Student: The target is a Rieske domain-containing protein from Pseudomonadota. Its sequence is: MTDWTRVADEGDVTEGEPFPTEIDGVEIALYRMEGDILAMGDICTHEHVRLSTGWFEDGRIECPLHQSCFEVRTGKCVPGGPAWQDVPVYAVKIKDGEIYVKASS

The binder is a nanobody, and its starting sequence is: EVQLVESGGGLVQPGGSLRLSCAASGRTDRIAIMAWYRQAPGKGRELVAGINLHGITKYADSVKGRFTISRDNAKNTLYLQMNSLRPEDTAVYYCAARRGGNLRKLVLEERLFNYWGQGTLVTVSS

The predicted pose of the binder on its target:
């Protein structure tokens, strides 16, 4: 599995609860939404802080420092906060009950 | 904007008790985590205790078993019950609040605390 990294067991990621992890120093968070497992960068594009520590509601994570919001499924920056860049999303696969993420885009 | 106002500080003898209060007002809708910090003269500010919306708490080792943090979400008020006070508990006590943290994880990194009260002095001396 070139470029894939095992980051968690499938059962470790519960609905609506961000799961912080990292690959080679790149901070990533996993989300389970409607049964899907999603991977998004965990660093706010406005300031270096883990988004997974913020306010999660309705598929959006709000940065705890300055209230930038991001759609966790797409990484899209929601207008209205100081961030203007999207957060990267990553490919996810599940094999034998384990979650793998491809951290390079 | 969120305003935090502490009260309940004072002079107390060793072994005594005090109860600190912190009233929060303003835009508190996304404040899930509150904490008490303290700063003794000539020292850095340190975490005393933190609490989230779900009642999950964390205490500094130096205060475990003596101090109890609690909150009344209906009144937007944070409390610290301090029992068995010692001279080394002498400090200015600060109420702090941060945005986010509505999940069960309790993250108390100091730089995440957006709002701070002006402090209330506690002096433990005979």
């Amino acid at each position: 599995m070139t470029d894939w990294t095992r980051v968690a067991d499938e059962g470790d990621v519960t609905e609506g609860e961000p799961f912080p992890t990292e690959i080679d120093g790149v901070e990533i968070a996993l989300y389970r939404m409607e049964g899907d497992i999603l991977a998004m960068g965990d660093i706010c594009t406005h300031e270096h802080v883990r988004l997974s520590t913020g306010w999660f509601e309705d598929g959006r994570i709000e940065c705890p420092l300055h209230q930038s919001c991001f759609e966790v499924r797409t990484g899209k920056c929601v207008p209205g906060g100081p961030a203007w860049q999207d957060v990267p999303v990553y490919a996810v696969k599940i094999k034998d009950g384990e979650i793998y993420v491809k951290a390079s885009s | 904007e969120v305003q935090l106002v502490e009260s309940g500080g004072g002079l107390v003898q060793p072994g005594g008790s005090l109860r600190l209060s912190c009233a929060a007002s303003g835009r508190t809708d996304r404040i899930a985590i509150m904490a008490w910090y303290r700063q003794a003269p000539g020292k850095g500010r340190e975490l005393v205790a933190g609490i989230n919306l779900h009642g999950i708490t964390k205490y500094a080792d130096s205060v475990k078993g003596r101090f109890t943090i609690s909150r009344d979400n209906a009144k937007n008020t944070l409390y610290l019950q301090m029992n068995s006070l010692r001279p080394e508990d002498t400090a200015v006590y600060y109420c702090a609040a941060r945005r986010g943290g509505n999940l069960r994880k309790l993250v108390l990194e100091e730089r995440l605390f957006n709002y701070w009260g002006q402090g209330t002095l506690v002096t433990v001396s005979s």

Where on the target does it sit?

Tutor: On a patch of strands and loops that includes the target's Thr53, Gly54, Trp55 and Phe56, the acidic Glu17, Glu57 and Glu62, and a loop carrying Pro64 and Leu65. Numbering runs sequentially along each chain and follows no antibody scheme. All structures and binding outcomes here are computed predictions, with nothing measured.

Student: Is the binder's Gly101Arg/Leu103Asp favourable or unfavourable for binding?

Tutor: Unfavourable, by prediction. In the starting CDR3, Gly101 makes backbone-to-backbone hydrogen bonds with target Thr53 and Gly54, while Leu103 rests against target Glu17 and Pro18. The candidate has no reliable placement. Arginine may crowd that close backbone approach, and aspartate may repel Glu17. The start remains our working design.

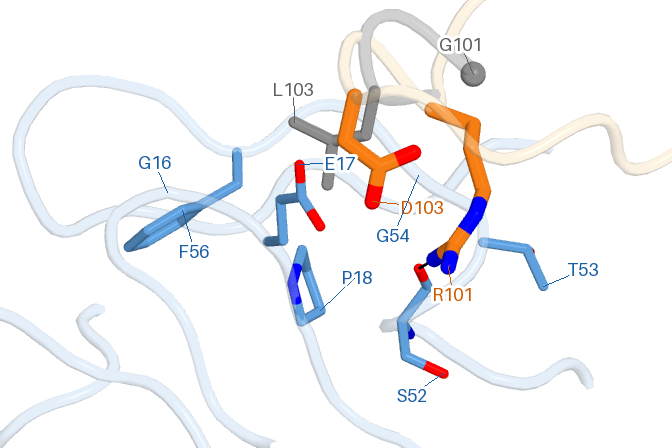
Gly101Arg/Leu103Asp, with old side chains in gray, new ones in orange, and target residues including Glu17, Pro18, Thr53 and Gly54 in blue. In every panel, a dashed line is a polar contact in that particular model; the discussion ignores those that don't recur across predictions.

Student: What's Arg99Ile/Arg111Ser likely to do to binding?

Tutor: It is predicted to diminish it greatly. In CDR3, Arg99 forms a salt bridge with target Glu62 and lies against Gln67, while Arg111 hydrogen-bonds to the backbone of target His48. With both long, positive side chains gone, the complex cannot be modelled with confidence.

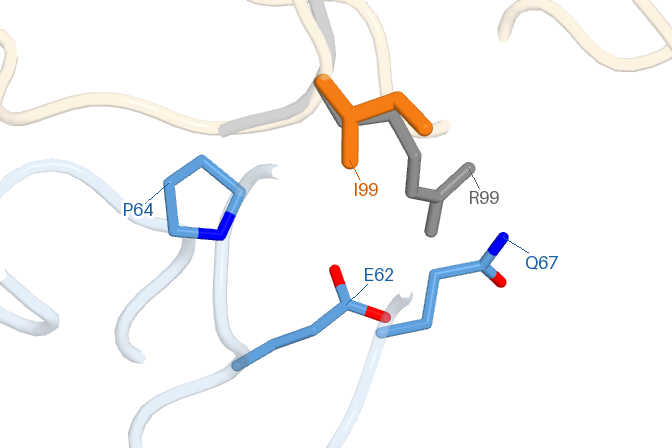
Arg99Ile near target Glu62, Pro64 and Gln67, with the candidate laid onto the earlier design's pose.

Student: Is Arg99Asn alone harmful or helpful?

Tutor: Very harmful, the prediction says, and no dependable pose emerges. Asparagine is polar but short and uncharged, which suggests that pairing with target Glu62 takes arginine's reach and charge.

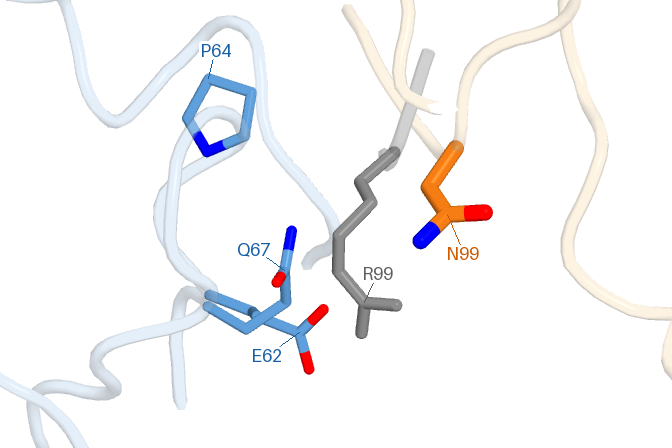
Arg99Asn beside target Glu62, Pro64 and Gln67.

Student: Tell me whether Asn102Arg is favourable or unfavourable.

Tutor: Unfavourable, as modelled. CDR3's Asn102 sits against target Trp55 and hydrogen-bonds to the backbone of Phe56. The new pose is uncertain, but arginine is plausibly too long to put its polar end in the same spot.

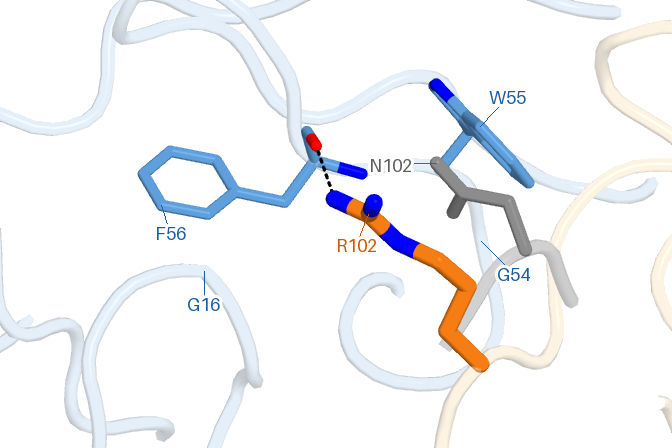
Asn102Arg with target Gly16, Gly54, Trp55 and Phe56.

Student: What's Asn102Arg/Val107Thr likely to do?

Tutor: Diminish predicted binding sharply, leaving no trustworthy pose. CDR3's Val107 touches target Thr53 in the working design. Since this pair fares worse than Asn102Arg alone, exchanging a valine methyl for a hydroxyl seems to add a cost.

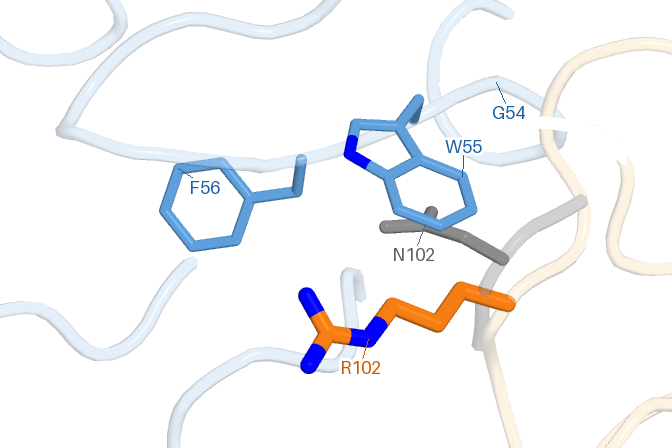
Asn102Arg with target Gly54, Trp55 and Phe56.

Student: Is Asn114Arg harmful or helpful?

Tutor: Helpful, according to the prediction. Asn114 in CDR3 hydrogen-bonds to the backbone of target Pro64. Arginine bonds to the backbone of neighbouring Leu65 instead and also lies against that residue, so its length probably lets it supply packing as well as a polar contact. This becomes the working design.

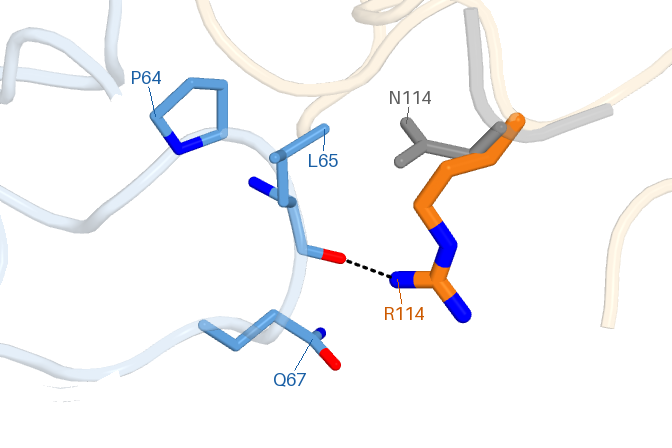
Asn114Arg beside target Pro64, Leu65 and Gln67.

Student: Would Asn102Leu be favourable or unfavourable?

Tutor: Unfavourable for predicted binding. Leucine gives up asparagine's contacts with target Trp55 and Phe56 and merely grazes Glu17. It is near asparagine in size, but its side chain cannot hydrogen-bond. Together with the arginine result, that suggests a need for something both compact and polar.

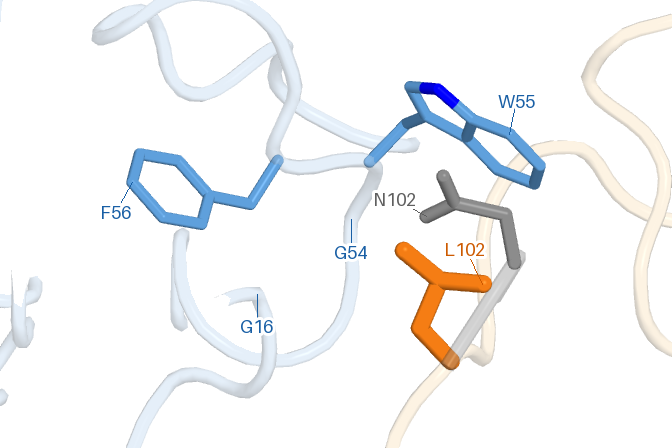
Asn102Leu with target Gly16, Gly54, Trp55 and Phe56.

Student: What's Ala32Gly/Leu103Arg likely to do to binding?

Tutor: It is expected to enhance it. Arg103 keeps leucine's contacts with target Glu17 and Pro18, reaches Phe56 and hydrogen-bonds to the Gly16 backbone. The binder's Lys105 also gains a backbone hydrogen bond to Glu17. In CDR1, Gly32 only brushes target Trp55, where alanine rests against it. Neither mutation can be credited separately, and both enter the working design.

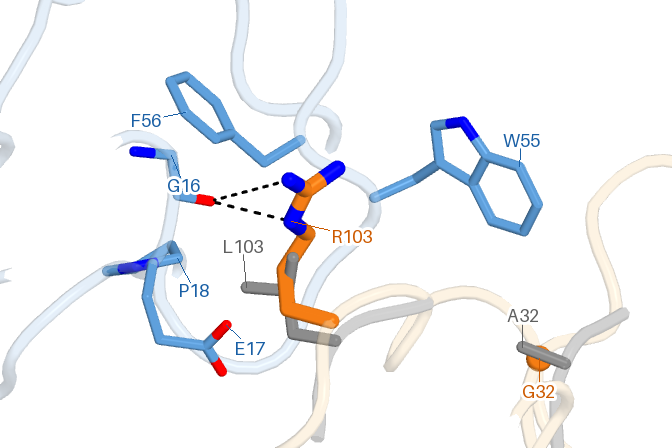
Ala32Gly/Leu103Arg with target Gly16, Glu17, Pro18, Trp55 and Phe56.

Student: Is Arg98Lys/Gly100Asp harmful or helpful?

Tutor: Severely harmful in the prediction, with no convincing placement. In CDR3, Arg98 lies against target Thr53 and bonds to its backbone, while Gly100 skims Thr53, Gly54 and Trp55. Lysine keeps the charge but may miss that bond, and aspartate may not fit so near the surface.

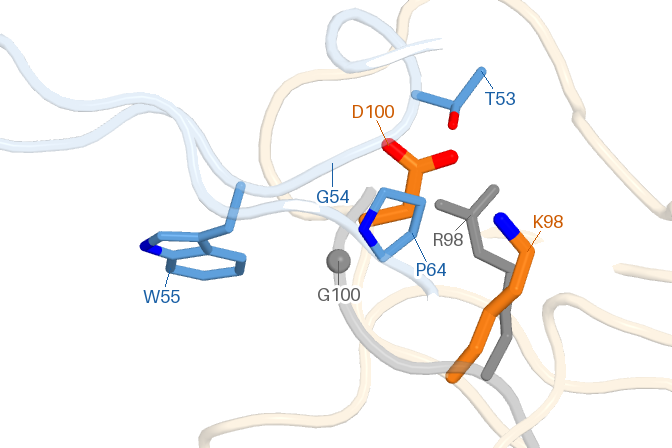
Arg98Lys/Gly100Asp with target Thr53, Gly54, Trp55 and Pro64.

Student: Is Asn102Arg/Arg104Tyr favourable or unfavourable?

Tutor: Strongly unfavourable, as computed. Residue 102 leaves target Trp55 and Phe56 to touch Pro20 and hydrogen-bond with Ser52, bringing its positive charge near the target's Arg50. Tyr104 keeps the backbone hydrogen bond to target Glu17 and adds packing there. Binder Arg103 trades its Gly16 and Pro18 contacts for a backbone bond to Glu17, and binder Arg98 loses its packing against Thr53. Repulsion and lost contacts probably outweigh the gains.

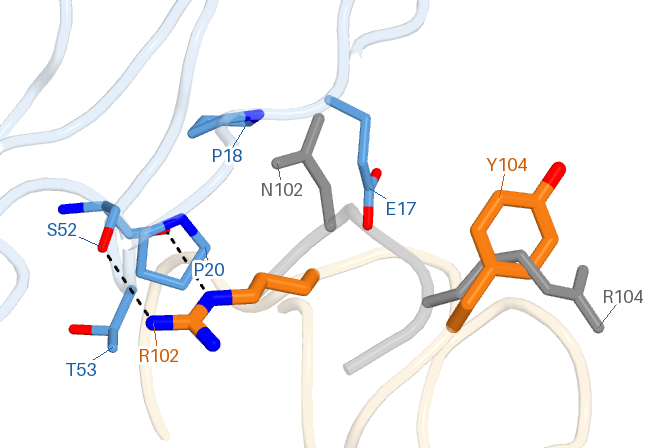
Asn102Arg/Arg104Tyr near target Glu17, Pro20 and Ser52, with the old binder laid onto the new pose.

Student: What's Ile31Gln/Arg103Ser likely to do?

Tutor: Likely nothing, as predicted binding is about the same. CDR1's Ile31 hardly reaches target Trp55, and glutamine finds no lasting contact. Ser103 only skims target Gly16, Glu17 and Pro18. Binder Lys105 loses its bond to Glu17, while binder Arg104 settles against that glutamate. Arg103's contacts may therefore be dispensable or compensated. The working design is unchanged.

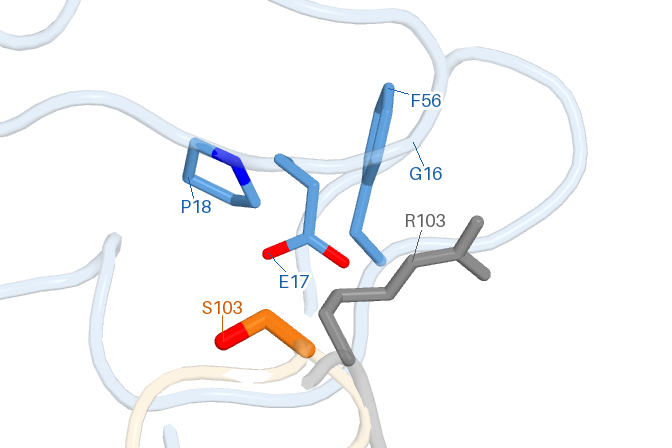
Arg103Ser with target Gly16, Glu17, Pro18 and Phe56.

Student: Is Ile31Trp/Arg99Phe harmful or helpful?

Tutor: Very harmful, by prediction, and the binder's position is left unresolved. Phenylalanine cannot replace the salt bridge to target Glu62, which fits the other losses at binder position 99. Tryptophan's bulk near target Trp55 might also contribute.

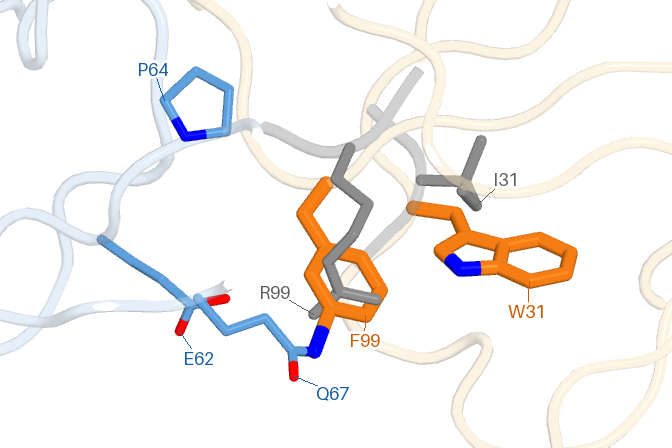
Ile31Trp/Arg99Phe with target Glu62, Pro64 and Gln67.

Student: Tell me whether Gly100Ala is favourable or unfavourable.

Tutor: Strongly unfavourable in the model, with no reliable pose. Glycine's faint contacts with target Thr53, Gly54 and Trp55 don't explain so large an effect. Perhaps even a methyl group lacks room, or the loop needs a backbone shape that glycine adopts most easily.

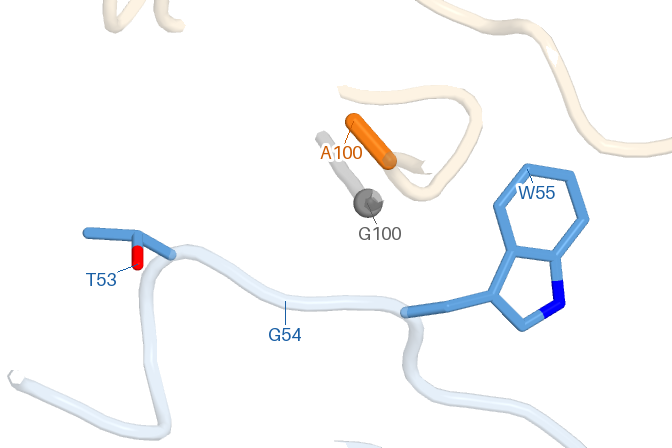
Gly100Ala beside target Thr53, Gly54 and Trp55.

Student: What's Leu53Arg/Arg103Gly likely to do to binding?

Tutor: Enhance it, the prediction suggests. The binder's residue 53, in CDR2, lies against target Trp55 as either leucine or arginine. Gly103 sheds arginine's contacts and just brushes target Gly16 and Glu17. Binder Arg104 gains packing against Glu17, while Lys105 loses its bond there. These contacts don't clearly explain the gain or show which mutation supplies it. Both join the working design.

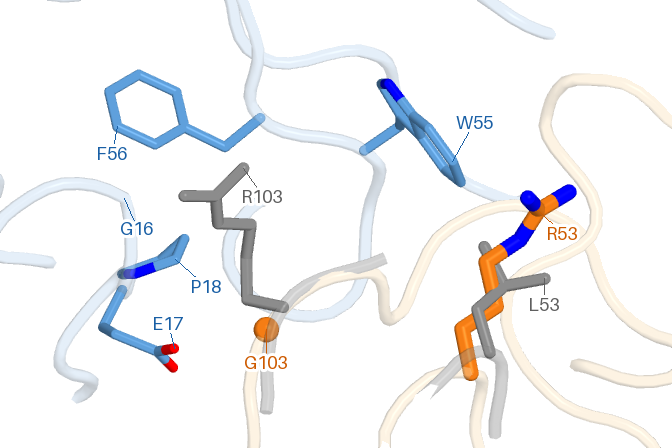
Leu53Arg/Arg103Gly with target Gly16, Glu17, Pro18, Trp55 and Phe56.

Student: Is Arg30Tyr/Arg111Met harmful or helpful?

Tutor: Very harmful to modelled binding. CDR1's Arg30 rests on target Trp55 and forms salt bridges with Glu57 and Glu62, while binder Arg111 bonds to the target's His48 backbone and touches Val49. The candidate sits differently, with Tyr30 against target Pro20, Thr21 and Arg50, and Met111 lacking a steady partner. One or both arginines probably help set the binder's orientation.

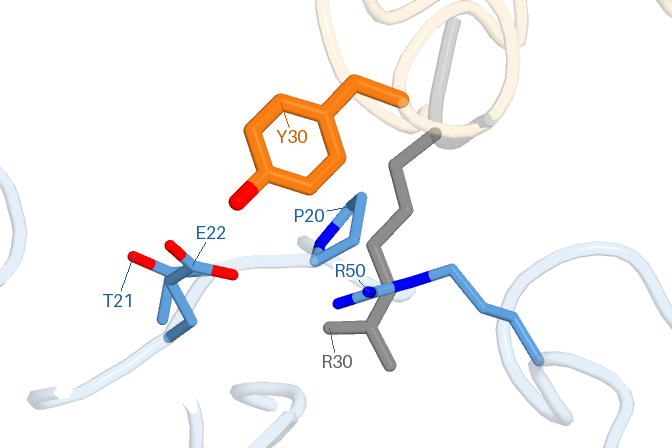
Arg30Tyr near target Pro20, Thr21, Glu22 and Arg50, with the old binder laid onto the new pose.

Student: Is Arg99Tyr/Arg104Pro favourable or unfavourable?

Tutor: Unfavourable, as predicted. Tyr99 lies against target Pro64 and Gln67 but has no salt bridge to Glu62. Pro104 still touches target Glu17, as binder Lys105 now does, but loses the backbone hydrogen bond, consistent with proline having no amide hydrogen. The added packing apparently cannot replace those polar links.

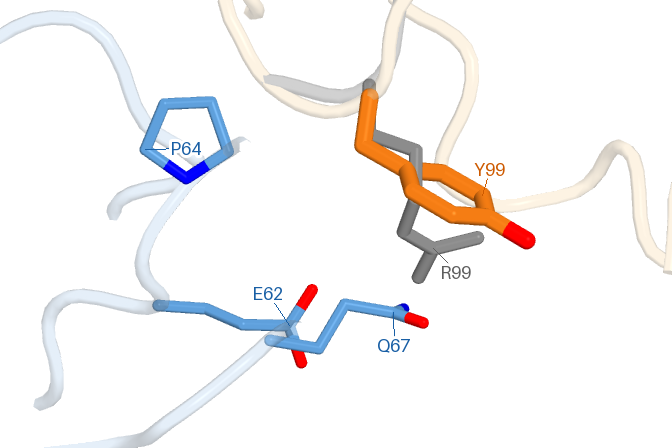
Arg99Tyr with target Glu62, Pro64 and Gln67.

Student: Which design comes out best overall?

Tutor: The one carrying Ala32Gly/Leu53Arg/Leu103Gly/Asn114Arg relative to the start. It is predicted to bind far better than the start, through a confidently modelled interface. Its sequence is: EVQLVESGGGLVQPGGSLRLSCAASGRTDRIGIMAWYRQAPGKGRELVAGINRHGITKYADSVKGRFTISRDNAKNTLYLQMNSLRPEDTAVYYCAARRGGNGRKLVLEERLFRYWGQGTLVTVSS

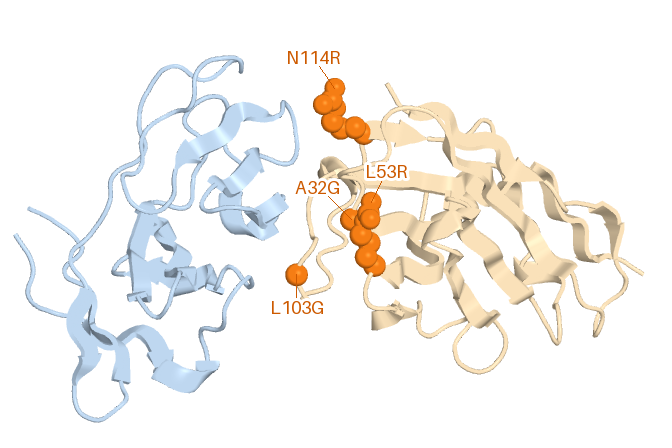
The whole final complex, with the target in pale blue, the binder in pale orange and side chains that differ from the start as orange spheres.

Student: So what does this target want from a binder?

Tutor: The predictions favour long, positive side chains facing the target's Glu57 and Glu62, supplied by binder Arg30 and Arg99, with the clearest evidence for Arg99. Along target Thr53 to Phe56, they favour a close-fitting CDR3 with glycine at 100, probably glycine at 101, and a compact, hydrogen-bonding asparagine at 102. Arginine at 114 suits target Leu65 by combining packing with a bond to the backbone. Binder Arg98 and Arg111 make similar contacts elsewhere, and Arg104 holds target Glu17 with a backbone bond, though none of those three is changed alone. Binder Arg53 and Leu112 add packing, while position 103 can do without a large side chain.

The predictions argue against removing the charge at 99, adding bulk at 100, putting a long or greasy residue at 102, or trading the interface's salt bridges for packing alone.